Interviewer: The target is a DtxR-family iron (metal) dependent repressor from Bacteroidota: MEEKNELTTAEKTYLLKMYRVLATDSKRISTSQMAKLLEVKAPSATDMLKRLAARGLVSYSKYYGCEMTEEGIRIASVISRQLTLTRKFLIQKLDMNEEDSQRIAEKIITLNEPVLFKKIKRALILYKR

The starting minibinder is: QESSYTLYRFRFRYRGRAYRLNVFRSNSDPSSVSAYHAYNDDDDFDDDDFAYWEDREIEAVARALLRLV

Predicted complex (target, then binder):
């Protein structure tokens, strides 16, 4: 089914949070660290990581913890860029404060609507300032 | 522990602005490079500008930076 091929809101959230941690100091995260980061119970984190692993977006190792695959990193980077552009659009074009723009942008990027993000980027480029 | 990539964290200046770039290089194919900006939580960096860049421009900068390591 077409819906099975698209990332869910939860899957996007997990990938983005893993990407933020990998952008700091650590390449691998234990399952317990991931559960704490996502504020979920460990079985829920494990179930999601197994789903992401089945998609080829993370690799799971009981000895080394989890890390993103190259494809997982690629997808997370797209989501991260969409978050940045959406936040800037809400601030610059809709005069939204930083706190609201961050919270709302995080919800908007869970949409599987590529045309929205294409239009957001175009609006920022054409009317920058 | 064998990671599939090596992570490099660069700080550099470009056109008078300060940037951070995270570069991921495949360990099995070192010519395979991905580069991505950090989140902009720090007023000292202009990392948000990368959201406007084309992917090939970011990759070109990443490859240039890797030659310095």
């Amino acid at each position: 089914m077409e819906e099975k091929n698209e990332l869910t809101t939860a899957e996007k959230t997990y990938l983005l949070k893993m990407y933020r941690v990998l952008a700091t100091d650590s390449k691998r995260i234990s399952t317990s660290q991931m559960a704490k980061l996502l504020e979920v119970k460990a079985p829920s984190a494990t179930d999601m990581l197994k789903r992401l692993a089945a998609r080829g977006l993370v690799s799971y190792s009981k000895y080394y913890g989890c890390e993103m695959t190259e494809e997982g990193i690629r997808i997370a980077s797209v989501i991260s860029r969409q978050l940045t552009l959406t936040r800037k659009f809400l601030i610059q074009k809709l005069d939204m404060n930083e706190e609201d723009s961050q919270r709302i942008a995080e919800k908007i990027i869970t949409l599987n609507e590529p045309v929205l993000f294409k239009k957001i980027k175009r609006a920022l480029i054409l009317y920058k300032r | 522990q064998e990671s599939s990539y090596t992570l490099y964290r660069f700080r550099f200046r470009y056109r008078g602005r300060a940037y951070r770039l995270n570069v991921f290089r495949s360990n099995s194919d070192p010519s395979s490079v991905s580069a991505y900006h950090a989140y902009n939580d720090d007023d000292d960096f202009d990392d948000d500008d990368f959201a406007y860049w084309e992917d090939r421009e970011i990759e070109a900068v990443a490859r240039a930076l890797l030659r310095l390591v």

Designer: Nothing here is measured in a lab; the structures and outcomes alike are computer predictions.

Interviewer: What's the binding outcome of Tyr5 to Gln with Asp48 to Ser?

Designer: A predicted reduction, with no reliable placement for the mutant. In the starting design, our template, strand residue Tyr5 lies against the target's Lys27 and Ile73, while helical Asp48 forms a salt bridge with its Arg87. Losing the ring or the charge could be responsible.

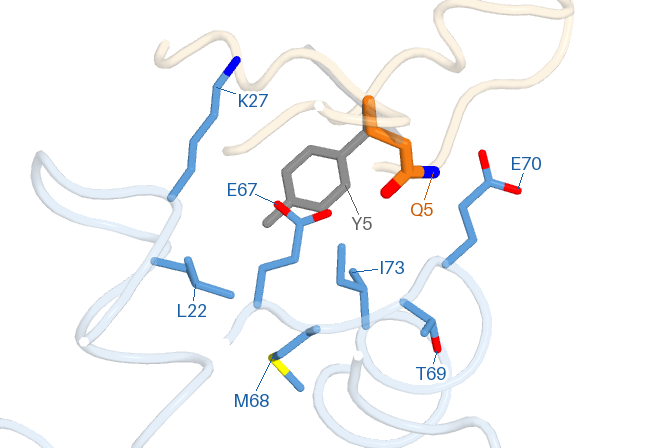
Tyr5 to Gln overlaid on the template's pose near target Lys27 and Ile73, with the old side chain gray, the new orange and target residues blue. Here and below, any dashes link polar atoms that lie close in one sampled model; some don't hold up in repeat predictions, and the text doesn't count them.

Interviewer: Do Ser3 to Glu, Arg9 to Glu, Ser32 to Lys and Ile58 to Tyr together strengthen binding?

Designer: No, predicted binding gets weaker, and the pose is uncertain. Ser3 hydrogen-bonds to the target's Glu67, which could repel a glutamate. Arg9 bonds to the target's backbone at Leu22, Ala23 and Thr24, and glutamate cannot replace it as a hydrogen donor. The other two positions only graze the target.

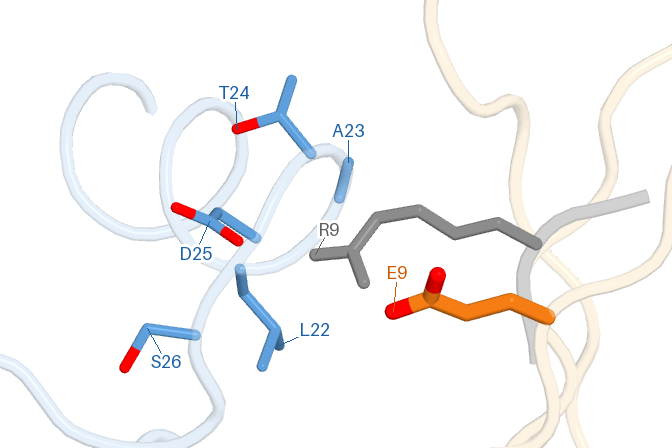
Arg9 to Glu beside target Leu22 through Ser26.

Interviewer: Your verdict on Ala51 to Phe with Trp53 to Asp: help, hindrance or neither?

Designer: A predicted hindrance, with no dependable pose. Ala51 sits on a helix against the target's Thr84 and Leu85, where a ring may not fit. Trp53 hardly reaches the target, but might support the binder's fold.

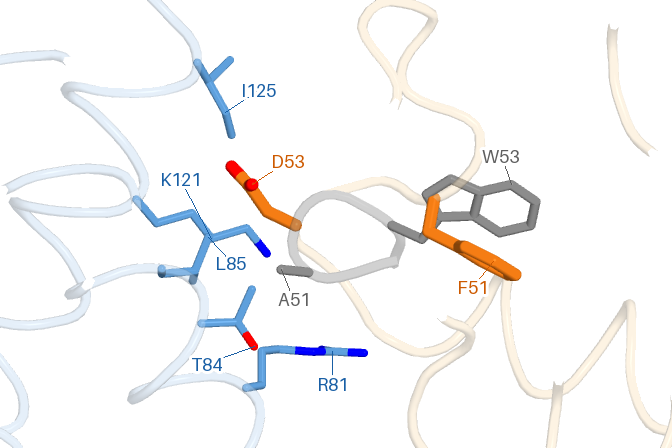
Ala51 to Phe and Trp53 to Asp overlaid on the template's pose near target Arg81, Thr84 and Leu85.

Interviewer: Is Asn22 to Leu with His37 to Pro a gain, a loss or neutral?

Designer: A predicted gain, so this mutant becomes the template. Both strand positions previously made only glancing contact. Now the binder's Leu22 nestles against the target's Tyr19 and Leu22, and Pro37's backbone hydrogen-bonds to that Tyr19. Covering a hydrophobic patch plausibly helps, but the pose also shifts and some bonds near the binder's N-terminus disappear, so neither edit gets sole credit.

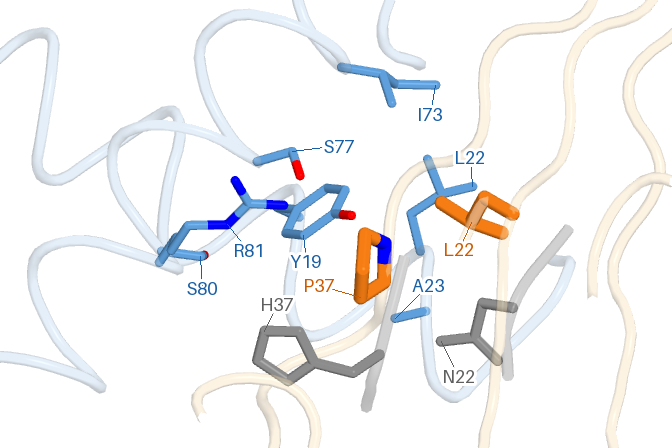
His37 to Pro and Asn22 to Leu near target Tyr19, Leu22 and Ala23.

Interviewer: Is Ser4 to Pro with Phe24 to Val favourable?

Designer: Yes, highly favourable in the prediction, and both edits join the template. Val24 touches the target's Glu70 and Ile73, as phenylalanine did, and Pro4 only brushes the surface. Nearby, the binder's Ser3 gains hydrogen bonds to target Lys27 and Glu67, and Tyr5 regains a backbone bond to Lys27. A stiffer loop or a smaller strand residue may let this end settle.

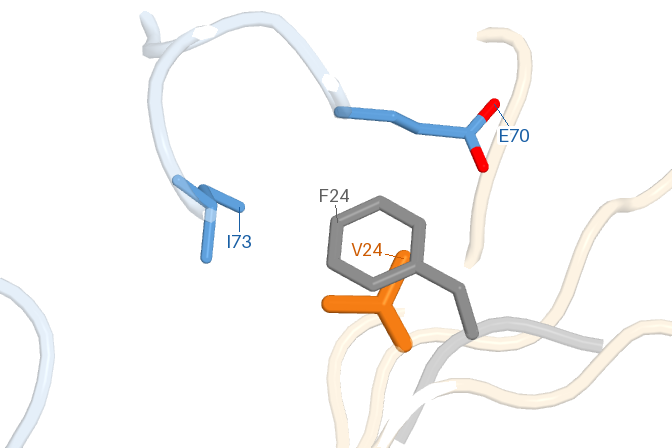
Phe24 to Val beside target Glu70 and Ile73.

Interviewer: Is Pro37 to Lys with Ala38 to Ser expected to keep, gain or lose binding?

Designer: Likely to lose a great deal. Lys37 keeps the backbone bond to the target's Tyr19, and position 38 remains peripheral. Elsewhere, the binder's Asp43 approaches the like-charged target Glu98, and Tyr52 leaves target Lys88. Proline's rigidity may have helped hold the arrangement.

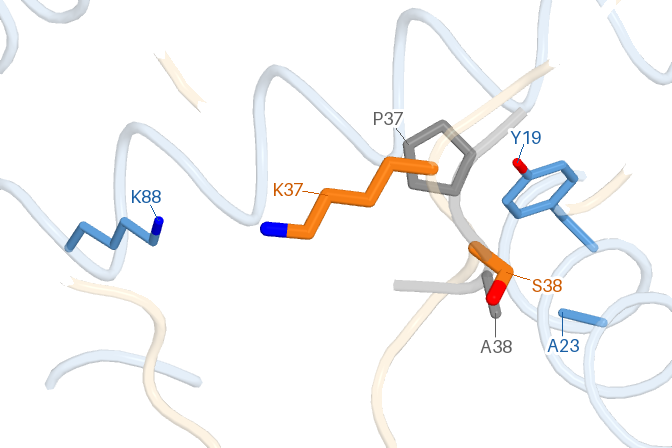
Pro37 to Lys and Ala38 to Ser, with target Tyr19, Ala23 and Lys88.

Interviewer: What comes of Tyr52 to Lys with Asp55 to Thr?

Designer: A reduction in predicted binding. Tyr52 rests on the target's Lys88 and hydrogen-bonds to its Gln92; lysine touches its Ile125 instead. Thr55 gives up aspartate's salt bridge to target Arg81. Adding positive charge and removing negative charge probably suits this basic surface poorly.

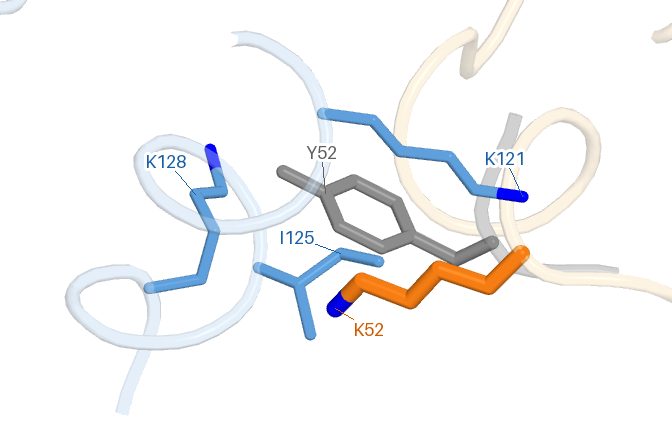
Tyr52 to Lys, with the old binder overlaid on the new pose, near target Lys121, Ile125 and Lys128.

Interviewer: Does Ala51 to Arg with Tyr52 to Arg strengthen binding?

Designer: No, modelled binding weakens. Arg51 trades alanine's contact with the target's Leu85 for a hydrogen bond to its Gln92, while Arg52 finds no lasting partner. The binder's Asp55 also loses its salt bridge. The new bond apparently cannot repay those losses.

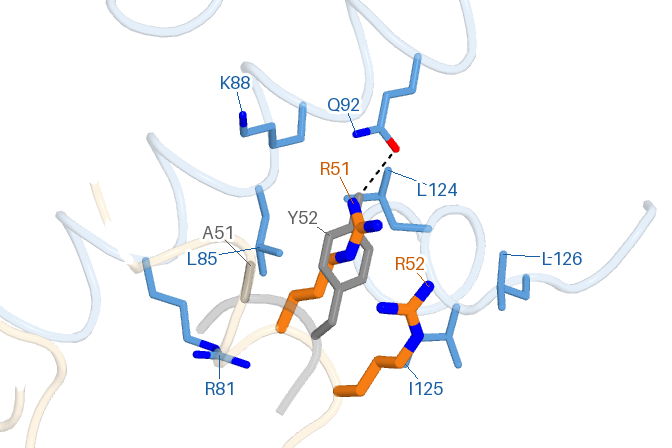
Ala51 to Arg and Tyr52 to Arg near target Leu85, Lys88 and Gln92.

Interviewer: How do you judge Thr6 to Tyr, Arg9 to Val, Tyr36 to Thr and Asp48 to Tyr?

Designer: A major predicted hindrance, leaving no trustworthy pose. Thr6 is marginal, but the other edits remove Arg9's bonds to the target backbone, Asp48's pairing with target Arg87, and Tyr36's ring, which spans target Ile73, Arg74 and Ser77. Any of these could matter.

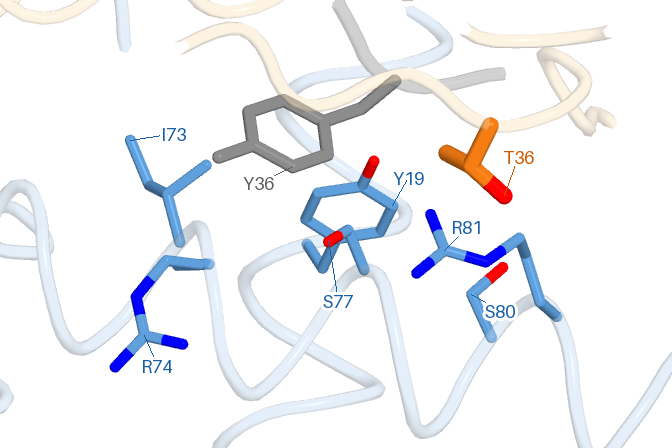
Tyr36 to Thr near target Ile73, Arg74 and Ser77.

Interviewer: Gain, loss or neutral for Tyr36 to Gln with Pro37 to Phe?

Designer: A large predicted loss. Gln36 retains only the target's Ser77 among the tyrosine's partners, and Phe37 loses the backbone bond to its Tyr19. This strand seems to need broad coverage at 36, a compact neighbour, or both.

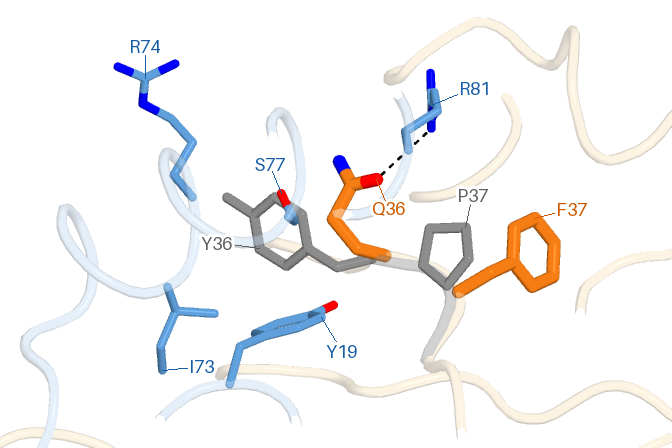
Tyr36 to Gln and Pro37 to Phe near target Tyr19, Ile73 and Ser77.

Interviewer: Would Pro37 to Ala with Ala51 to Leu be favourable?

Designer: No, it is predicted to be unfavourable. Ala37 keeps the bond to the target's Tyr19, and Leu51 holds its Leu85 while adding contact with Thr84 and a backbone bond to Arg81. Yet the binder's Tyr5, Leu22 and Tyr39 each lose some packing. The edited positions' contacts don't explain the decline.

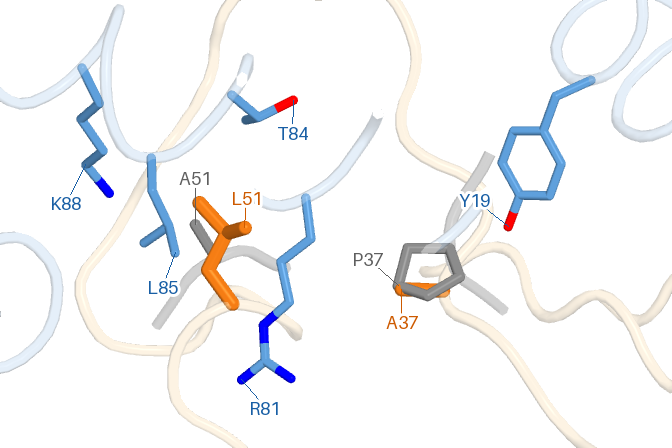
Ala51 to Leu and Pro37 to Ala, with target Tyr19, Arg81, Thr84 and Leu85.

Interviewer: What should we expect from Tyr5 to Arg with Tyr36 to Leu?

Designer: It is likely to lose binding heavily, and its placement is unresolved. The template's Tyr5 lies among target Lys27, Thr69, Glu70 and Ile73 and bonds to the backbone of Met68. Tyr36 also covers Ile73. Neither replacement offers a flat ring or a hydroxyl, which may be why they fall short.

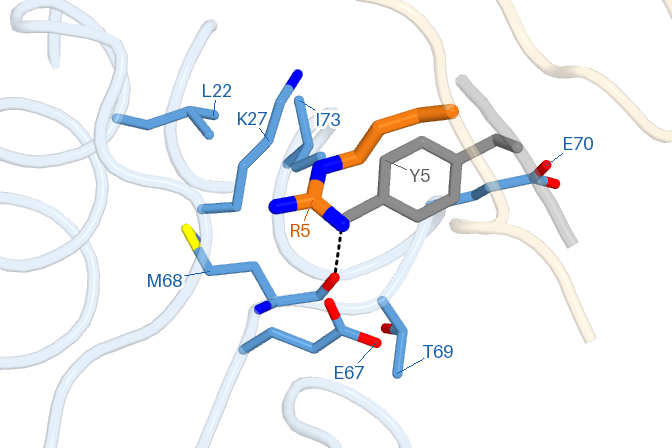
Tyr5 to Arg near target Lys27, Met68, Glu70 and Ile73.

Interviewer: What's the outcome of Leu7 to Phe, Val24 to Leu, Asp41 to Glu and Asp49 to Val?

Designer: A steep predicted reduction. Phe7 keeps the target's Leu22 but loses its Lys27, Leu24 keeps valine's partners, and positions 41 and 49 contribute little contact. The binder's Ser3 and Tyr5 lose hydrogen bonds to target Glu67 and Lys27, respectively. Extra bulk on the strands may unseat that end.

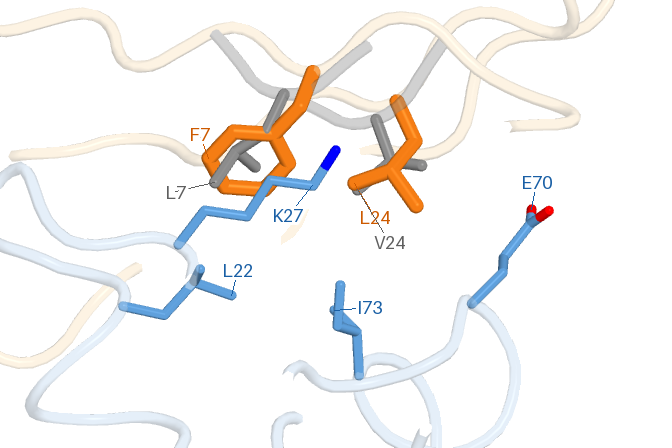
Val24 to Leu and Leu7 to Phe near target Leu22, Lys27, Glu70 and Ile73.

Interviewer: Does Tyr39 to Asp with Asn40 to Asp strengthen binding?

Designer: No, computed binding gets weaker. Tyr39 reaches from a loop onto the target's Ser80, Arg81 and Thr84, whereas Asn40 only skims the surface. Neither aspartate makes lasting contact, suggesting that opposite charge near an arginine is no substitute for a ring's reach.

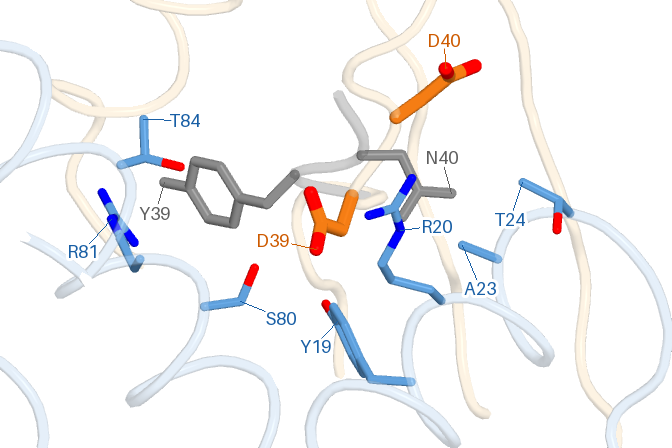
Tyr39 to Asp and Asn40 to Asp near target Arg20, Ser80, Arg81 and Thr84.

Interviewer: Your verdict on Thr6 to Asp, Ser26 to Arg, Phe50 to Leu and Ile58 to Leu?

Designer: A predicted help, and all four enter the template. Ser26 had no persistent contact, but arginine extends from the strand to lie against the target's Glu70 and form a salt bridge. Asp6 remains marginal, both leucines stay off the interface, and Tyr52 picks up target Leu85. The bridge is a plausible cause, though it is never tested alone.

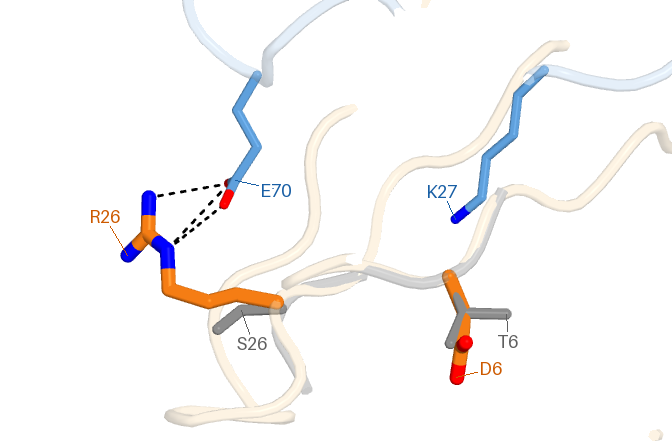
Ser26 to Arg and Thr6 to Asp beside target Lys27 and Glu70.

Interviewer: How would you label Asp41 to Pro with Tyr52 to Gly?

Designer: A predicted loss. Position 41 has no stable contact either way. Tyr52 fits against the target's Leu85, Lys88 and Leu124, while glycine scarcely touches anything and can loosen a helix. With the lysine and arginine mutants, this suggests the ring matters.

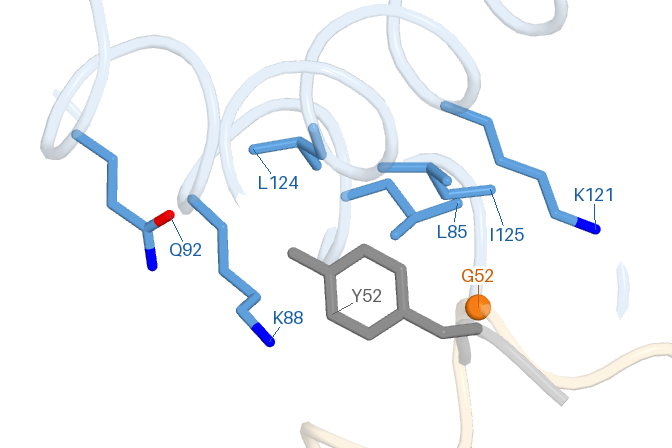
Tyr52 to Gly near target Leu85, Lys88 and Leu124.

Interviewer: Which design comes out best overall?

Designer: The one carrying Ser4 to Pro, Thr6 to Asp, Asn22 to Leu, Phe24 to Val, Ser26 to Arg, His37 to Pro, Phe50 to Leu and Ile58 to Leu. Its predicted binding is far better than the start's, with a confidently modelled interface: QESPYDLYRFRFRYRGRAYRLLVVRRNSDPSSVSAYPAYNDDDDFDDDDLAYWEDRELEAVARALLRLV

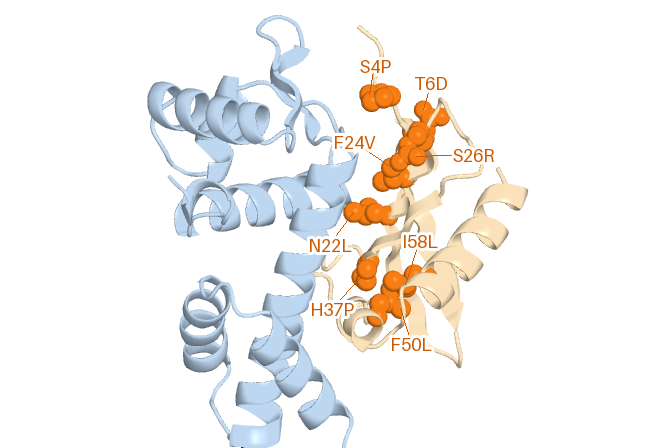
The final complex, with the target pale blue, the binder pale orange and side chains that differ from the start as orange spheres.

Interviewer: What does this target want from a binder?

Designer: The predictions favor tyrosines at binder positions 5 and 36 around the target's Ile73, at 39 against its Arg81, and at 52 against its Leu85 and Lys88. They favor leucines at 7 and 22 over the target's Leu22, and compact residues in Val24, Pro37 and Ala51. The preferred polar pairings are binder Ser3 with target Lys27 and Glu67, Arg9 with the target backbone, Arg26 with target Glu70, and Asp48 with target Arg87.

Since the edits come in groups, each preference is an inference. The predictions argue against replacing those tyrosines, enlarging the compact positions, or putting positive charge on the binder helix that faces the target's Lys88.